Biochemist: Our target is a bacterial twin-arginine translocation pathway signal protein, possibly just one domain of it.

Its sequence is: MERRKLIKGLGILGIAGIGTSMLSSCNDKKEQKEQPEQQIVQKQKTDMNRQEMKIKDTQNPTEFELKHTPEISLGDKDAKGFTKVEITVGSKNIIHPTSKDHWIDYLKLYKDGELVGNLVIEPGMARGFSGFRVNLDGAKILKAEIGCNLHGIWQSTMTL

The starting minibinder, 64 residues long, is: SREIRRLERQLERALEQIVEYQRENGDDLDGDDPEVEREFQRLIRQGQRIQQRLERAQRRARRQ

What is the site like?

Structural biologist: It combines loops and helices. The target's Met48, Met53, Phe64 and His151 offer packing surfaces, among polar residues such as Thr46, Lys56, Glu65 and Lys67. The binder meets them with two helices and the connecting loop. Every structure and outcome here comes from computational prediction, not measurement.

Biochemist: The starting design is the current lead, then. What does Q22R do in the first round?

Structural biologist: It is predicted to diminish binding greatly. Gln22, in the binder's first helix, rests against the target's Met53, Phe64 and His151. Arginine keeps those partners and adds hydrogen bonds to Asn49 and the backbone of Met48 and Leu150. However, the binder shifts, and its Phe40 leaves the target's His151. The longer, charged side chain probably fits poorly despite its new bonds.

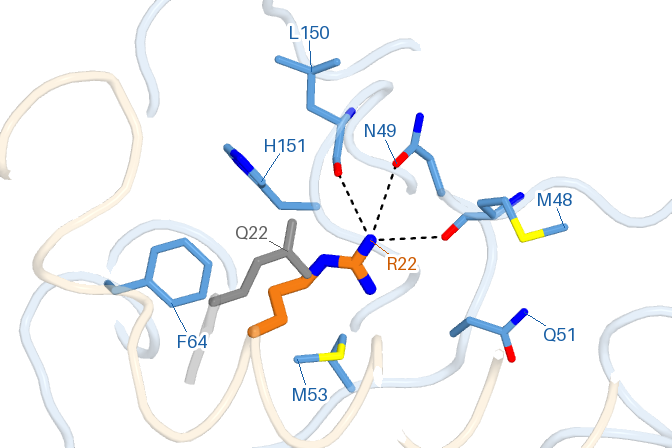
Q22R, with the old side chain gray, the new one orange and target residues blue, including Met53, Phe64 and His151. Dashes in these pictures mark polar contacts in a single prediction; the text goes by what most predictions agree on, which may be fewer bonds.

Biochemist: What about D30T, in the binder's loop?

Structural biologist: That is predicted to diminish binding. Aspartate forms a salt bridge with the target's Lys67 and a hydrogen bond with His102, whereas threonine merely leans on His102. The binder moves, and its Gln22 trades some packing for backbone hydrogen bonds. A short, branched side chain may be unable to reach polar partners here.

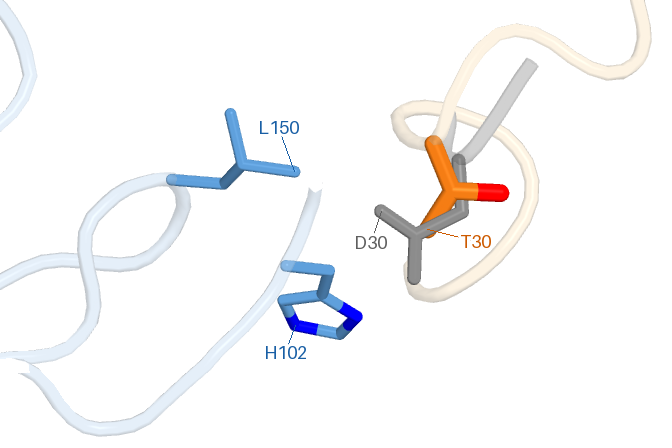
D30T near target His102 and Leu150, with the old binder overlaid on the new pose.

Biochemist: And L15N, in the first helix?

Structural biologist: Predicted binding is sharply diminished. Leucine lies against the target's Thr46, Met48 and Gln51. With asparagine, the binder docks differently and this position meets the target's Lys56 instead. I infer that a short amide offers too little hydrocarbon for the patch around that methionine.

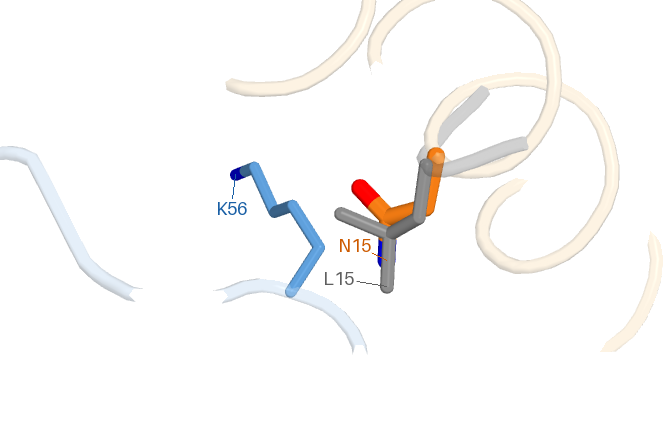
L15N near target Lys56, with the old binder overlaid on the new pose.

Biochemist: How does V19H fare, one turn along?

Structural biologist: It is expected to diminish binding severely. Valine nestles against the target's Gln51 and Met53. The histidine variant cannot be placed reliably, so there are no new contacts to interpret. A larger, polar ring may simply not fit.

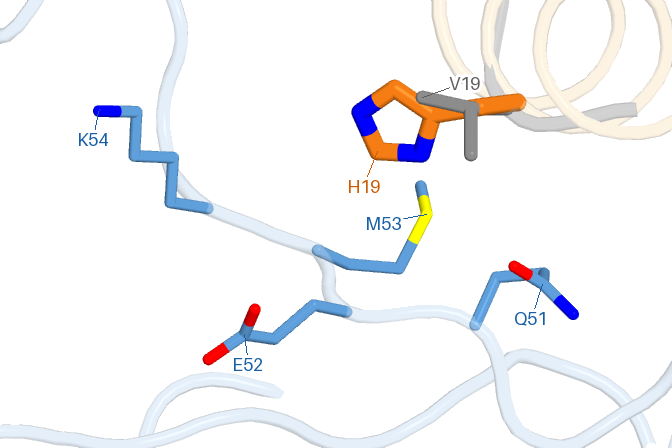
V19H overlaid on the earlier design's pose, near target Gln51, Glu52, Met53 and Lys54.

Biochemist: What happens with Q51R, in the binder's second helix?

Structural biologist: The prediction is greatly diminished binding. The glutamine touches the target's Lys45, Thr46 and Met48, and hydrogen bonds to that threonine's side chain and backbone. Arginine retains only packing with Thr46 and Met48, in a shifted pose. Its length or charge may be unwelcome, so the lost bonds need not be the cause.

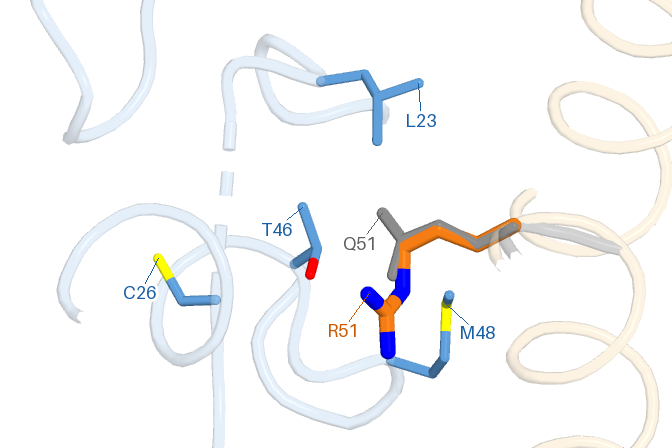
Q51R near target Thr46 and Met48, with the old binder overlaid on the new pose.

Biochemist: What comes of L15Q+I44F?

Structural biologist: Together they are predicted to diminish binding greatly. Glutamine only grazes the target's Gln51, giving up leucine's broader packing. On the binder's second helix, Ile44 sits against the target's Met48, but phenylalanine meets Gln51, Met53, His151 and Gly152 in a different docking arrangement. Either edit could be responsible.

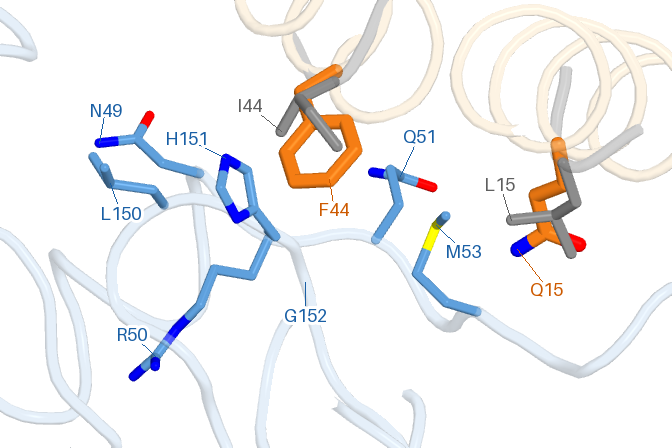
L15Q+I44F near target Gln51, Met53 and His151, with the old binder overlaid on the new pose.

Biochemist: And R23H+R63Q?

Structural biologist: This pair is predicted to boost binding, and both edits enter the current lead. Arg23, in the binder's first helix, touches the target's Lys56. With some movement of the binder, histidine keeps that contact, adds Met53 and hydrogen bonds to Glu65. Binder position 63 has no lasting target contact before or after. The compact ring, able both to pack and to hydrogen bond, offers a plausible explanation, but neither edit is tested alone.

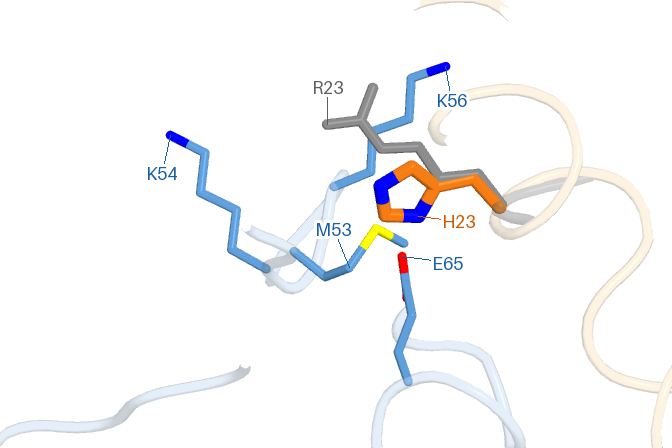
R23H near target Met53, Lys56 and Glu65, with the old binder overlaid on the new pose.

Biochemist: What does D30E do on that background?

Structural biologist: Predicted binding is essentially unchanged, so aspartate stays. Glutamate preserves the salt bridge to the target's Lys67 and adds packing there and against His102 and His151. As the pose adjusts, the binder's Gln51 loses a hydrogen bond to the target's Thr46. The loop seems to accommodate either acid.

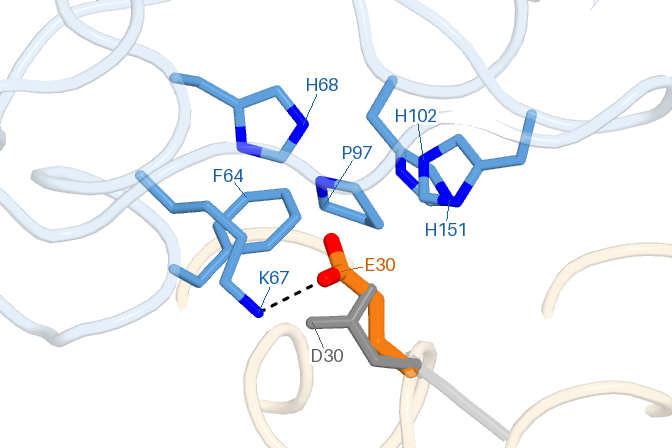
D30E near target Lys67, His102 and His151, with the old binder overlaid on the new pose.

Biochemist: How does the round with G26N+I44L go?

Structural biologist: Modelled binding is strongly diminished. Gly26, in the binder's first helix, just brushes the target's Phe64; asparagine hydrogen bonds to that residue's backbone and touches Thr62. Leucine at binder position 44 exchanges the target's Met48 for Asn49, Gln51, Met53 and His151. The whole binder sits differently, and I cannot separate the edits' effects.

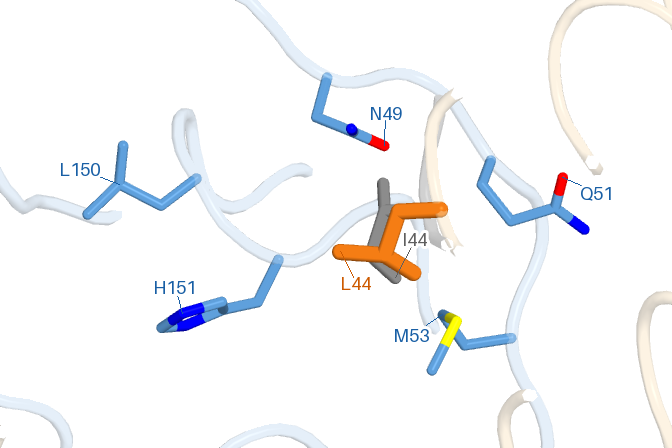
I44L near target Asn49, Gln51, Met53 and His151, with the old binder overlaid on the new pose.

Biochemist: What about G47W, in the second helix?

Structural biologist: It is predicted to diminish binding by a wide margin. Glycine makes glancing contact with the target's Met48, while tryptophan lies against the target's Gln51 in a rearranged complex. Having no side chain here probably lets the helix approach closely.

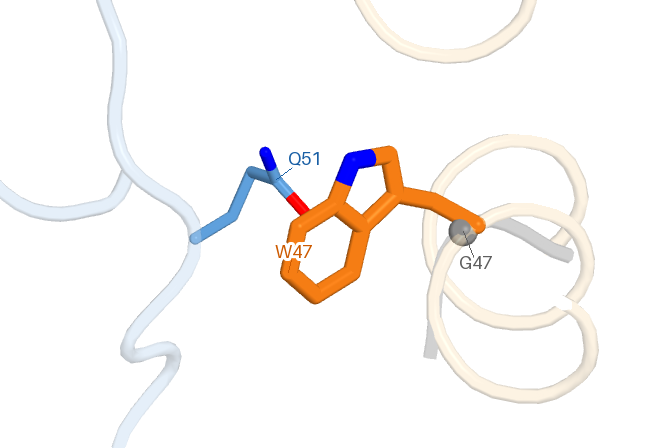
G47W near target Gln51, with the old binder overlaid on the new pose.

Biochemist: And Q22E+I44M?

Structural biologist: Expected binding is greatly diminished. The binder's Gln22 packs among the target's Met53, Phe64 and His151, hydrogen bonding to that histidine's backbone. In a different pose, glutamate bonds to the target's Thr62 and lies against Phe64 and Glu65, bringing negative charges together. Methionine at binder position 44 leaves the target's Met48 for Asn49, Gln51, Met53 and His151. Repulsion and altered packing could both contribute.

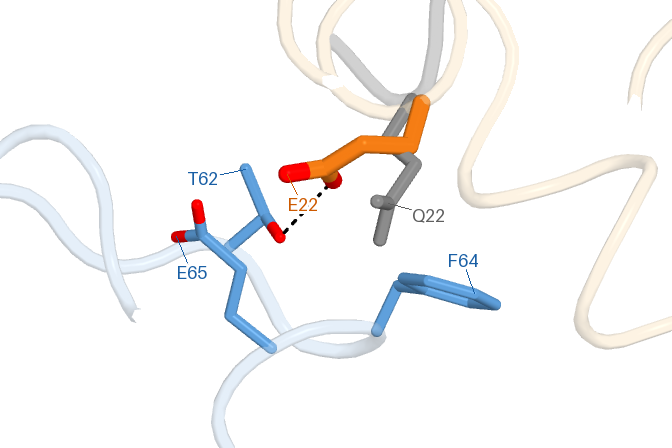
Q22E near target Thr62, Phe64 and Glu65, with the old binder overlaid on the new pose.

Biochemist: What is the outcome for Q52Y?

Structural biologist: Computed binding stays about level, and the edit is not kept. The pose moves, but neither glutamine nor tyrosine at this second-helix position engages the target consistently.

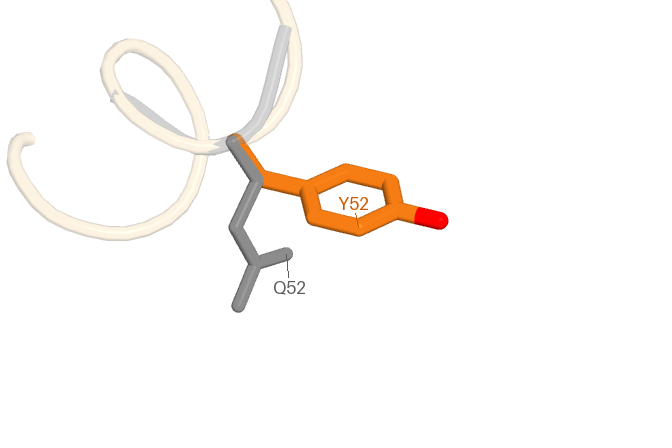
Q52Y, with the old binder overlaid on the new pose and no target residue close enough to draw.

Biochemist: How about L11F+D30H?

Structural biologist: They leave predicted binding much the same, so the current lead stands. In the first helix, leucine skims the target's Met48, while phenylalanine packs against both Thr46 and Met48. In the loop, histidine gives up the salt bridge to the target's Lys67, but hydrogen bonds to Asp101 and touches His102 and Leu150. Gains and losses may cancel, suggesting that the bridge is replaceable.

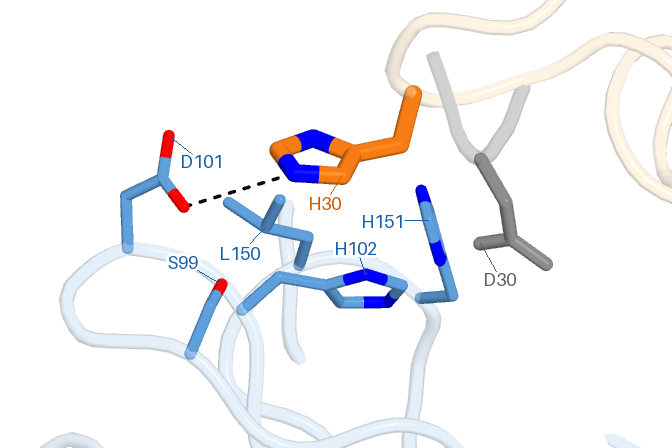
D30H near target Asp101, His102 and Leu150, with the old binder overlaid on the new pose.

Biochemist: What does L15K do?

Structural biologist: It is predicted to boost binding and joins the current lead. Lysine keeps leucine's contacts with the target's Met48 and Gln51, though not Thr46. The binder resettles: its Ile18, Leu29 and Ile44 gain contacts with the target's Gln51, Phe64 and Asn49, respectively, while its own Gln51 loses a hydrogen bond. Lysine has a long hydrocarbon stem beneath its charge, which probably supplies packing that the shorter amides cannot.

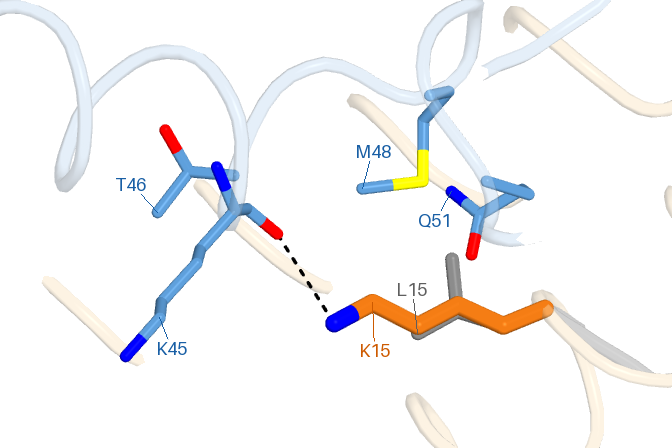
L15K beside target Lys45, Thr46, Met48 and Gln51.

Biochemist: And L29V+Q51W on top of that?

Structural biologist: The combination is predicted to diminish binding. Leu29, ending the binder's first helix, spans the target's Phe64 and His151, but the shorter valine reaches only His151. Tryptophan keeps glutamine's contact with the target's Thr46, adds a hydrogen bond to it and reaches Lys43. The cost could lie in valine's lost packing or tryptophan's bulk.

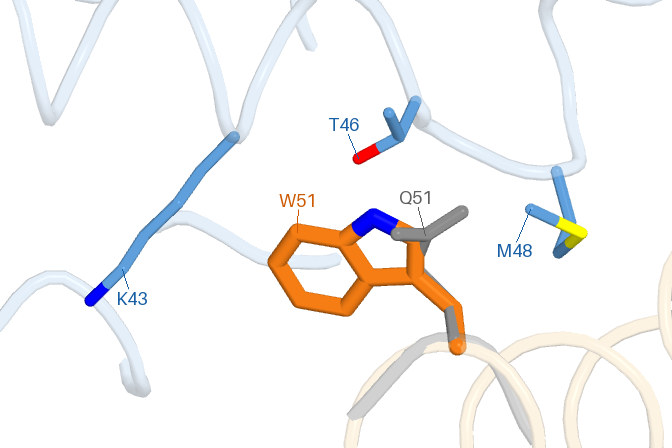
Q51W near target Lys43, Thr46 and Met48, with the old binder overlaid on the new pose.

Biochemist: What happens in the round with Q22R+D27E?

Structural biologist: Binding is greatly diminished in the prediction. Arginine retains glutamine's packing, but bonds to the target's backbone at Asn49 and Leu150 instead of His151. Asp27, in the binder's first helix, hydrogen bonds to the target's Phe64 backbone, whereas glutamate scarcely reaches Glu63 and Phe64. Since Q22R alone fares poorly in the starting design, D27E's share is uncertain.

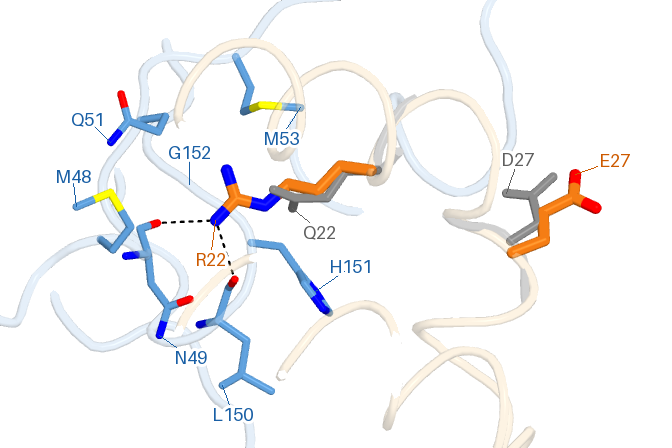
Q22R+D27E with target Asn49, Met53, Leu150 and His151.

Biochemist: How does L11V fare?

Structural biologist: No real change in binding is predicted, and leucine stays. Valine loses leucine's contact with the target's Met48, and the binder's Ile18 and Leu29 also lose some packing. The contacts do not explain why this costs so little.

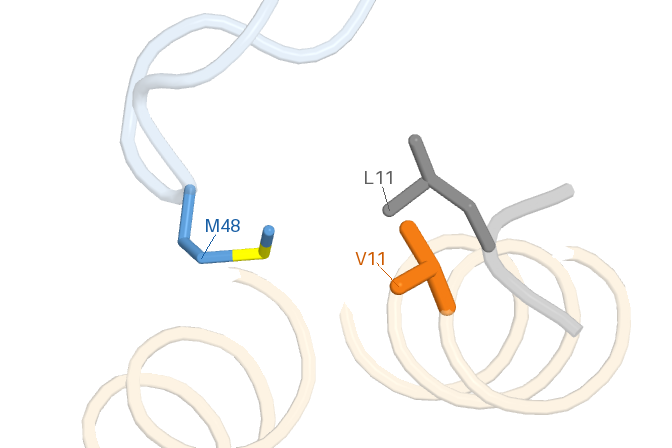
L11V with target Met48.

Biochemist: And G47I?

Structural biologist: That is predicted to diminish binding steeply. Glycine lightly touches the target's Met48, and isoleucine only brushes the target's Gln51. Meanwhile the binder's Leu11, Lys15 and Ile18 all come away from that methionine. As with tryptophan, added bulk appears to disrupt the close fit around it.

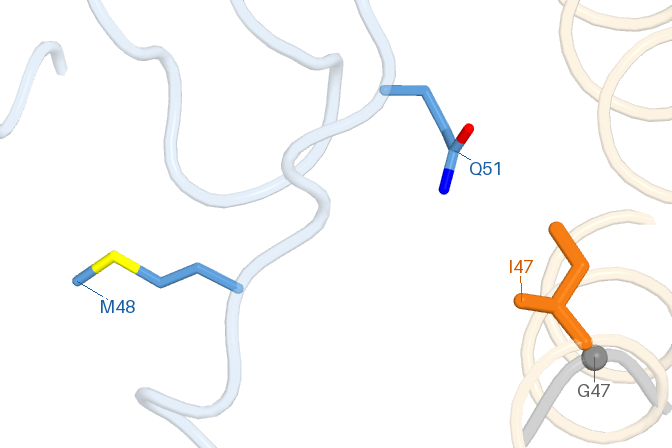
G47I beside target Met48 and Gln51.

Biochemist: Which design comes out best overall?

Structural biologist: The one carrying L15K+R23H+R63Q. Together these edits are predicted to boost binding greatly over the start, and the interface is modelled with confidence.

Its sequence is: SREIRRLERQLERAKEQIVEYQHENGDDLDGDDPEVEREFQRLIRQGQRIQQRLERAQRRARQQ

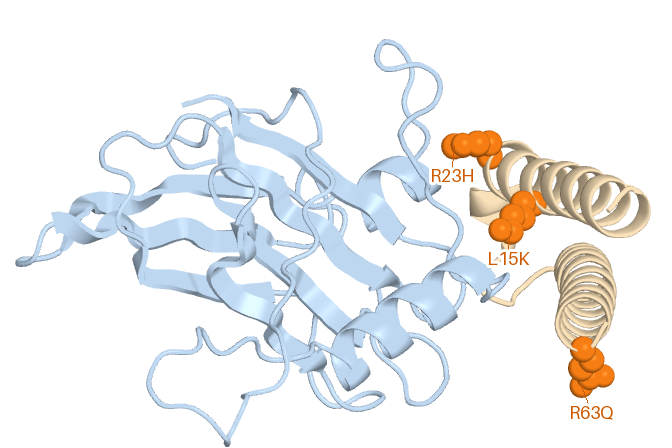
The whole final complex, with the target pale blue, the binder pale orange and side chains that differ from the start as orange spheres.

Biochemist: So what does this target want from a binder?

Structural biologist: The predictions favor close hydrocarbon packing around the target's Met48, supplied by the binder's Lys15, Ile18 and Ile44, with Gly47 apparently leaving room. At binder position 15, lysine does better than leucine, and asparagine far worse. Isoleucine is the safest choice at 44, although its replacements all come paired with other edits.

Along the target's Met53, Phe64 and His151, they favor a binder with compact Val19, neutral Gln22 and Leu29 for packing. The binder's His23, which arrives together with Gln63, hydrogen bonds to the target's Glu65, and its Asp27 bonds to the target's backbone. Binder position 30 takes either acid, or histidine alongside L11F, while positions 11 and 52 look tolerant.

In the binder, the predictions argue against bulk at 47, histidine at 19, threonine at 30 and arginine at 22 or 51. Extra hydrogen bonds seem to be worth little when the side chain making them disturbs the surrounding fit.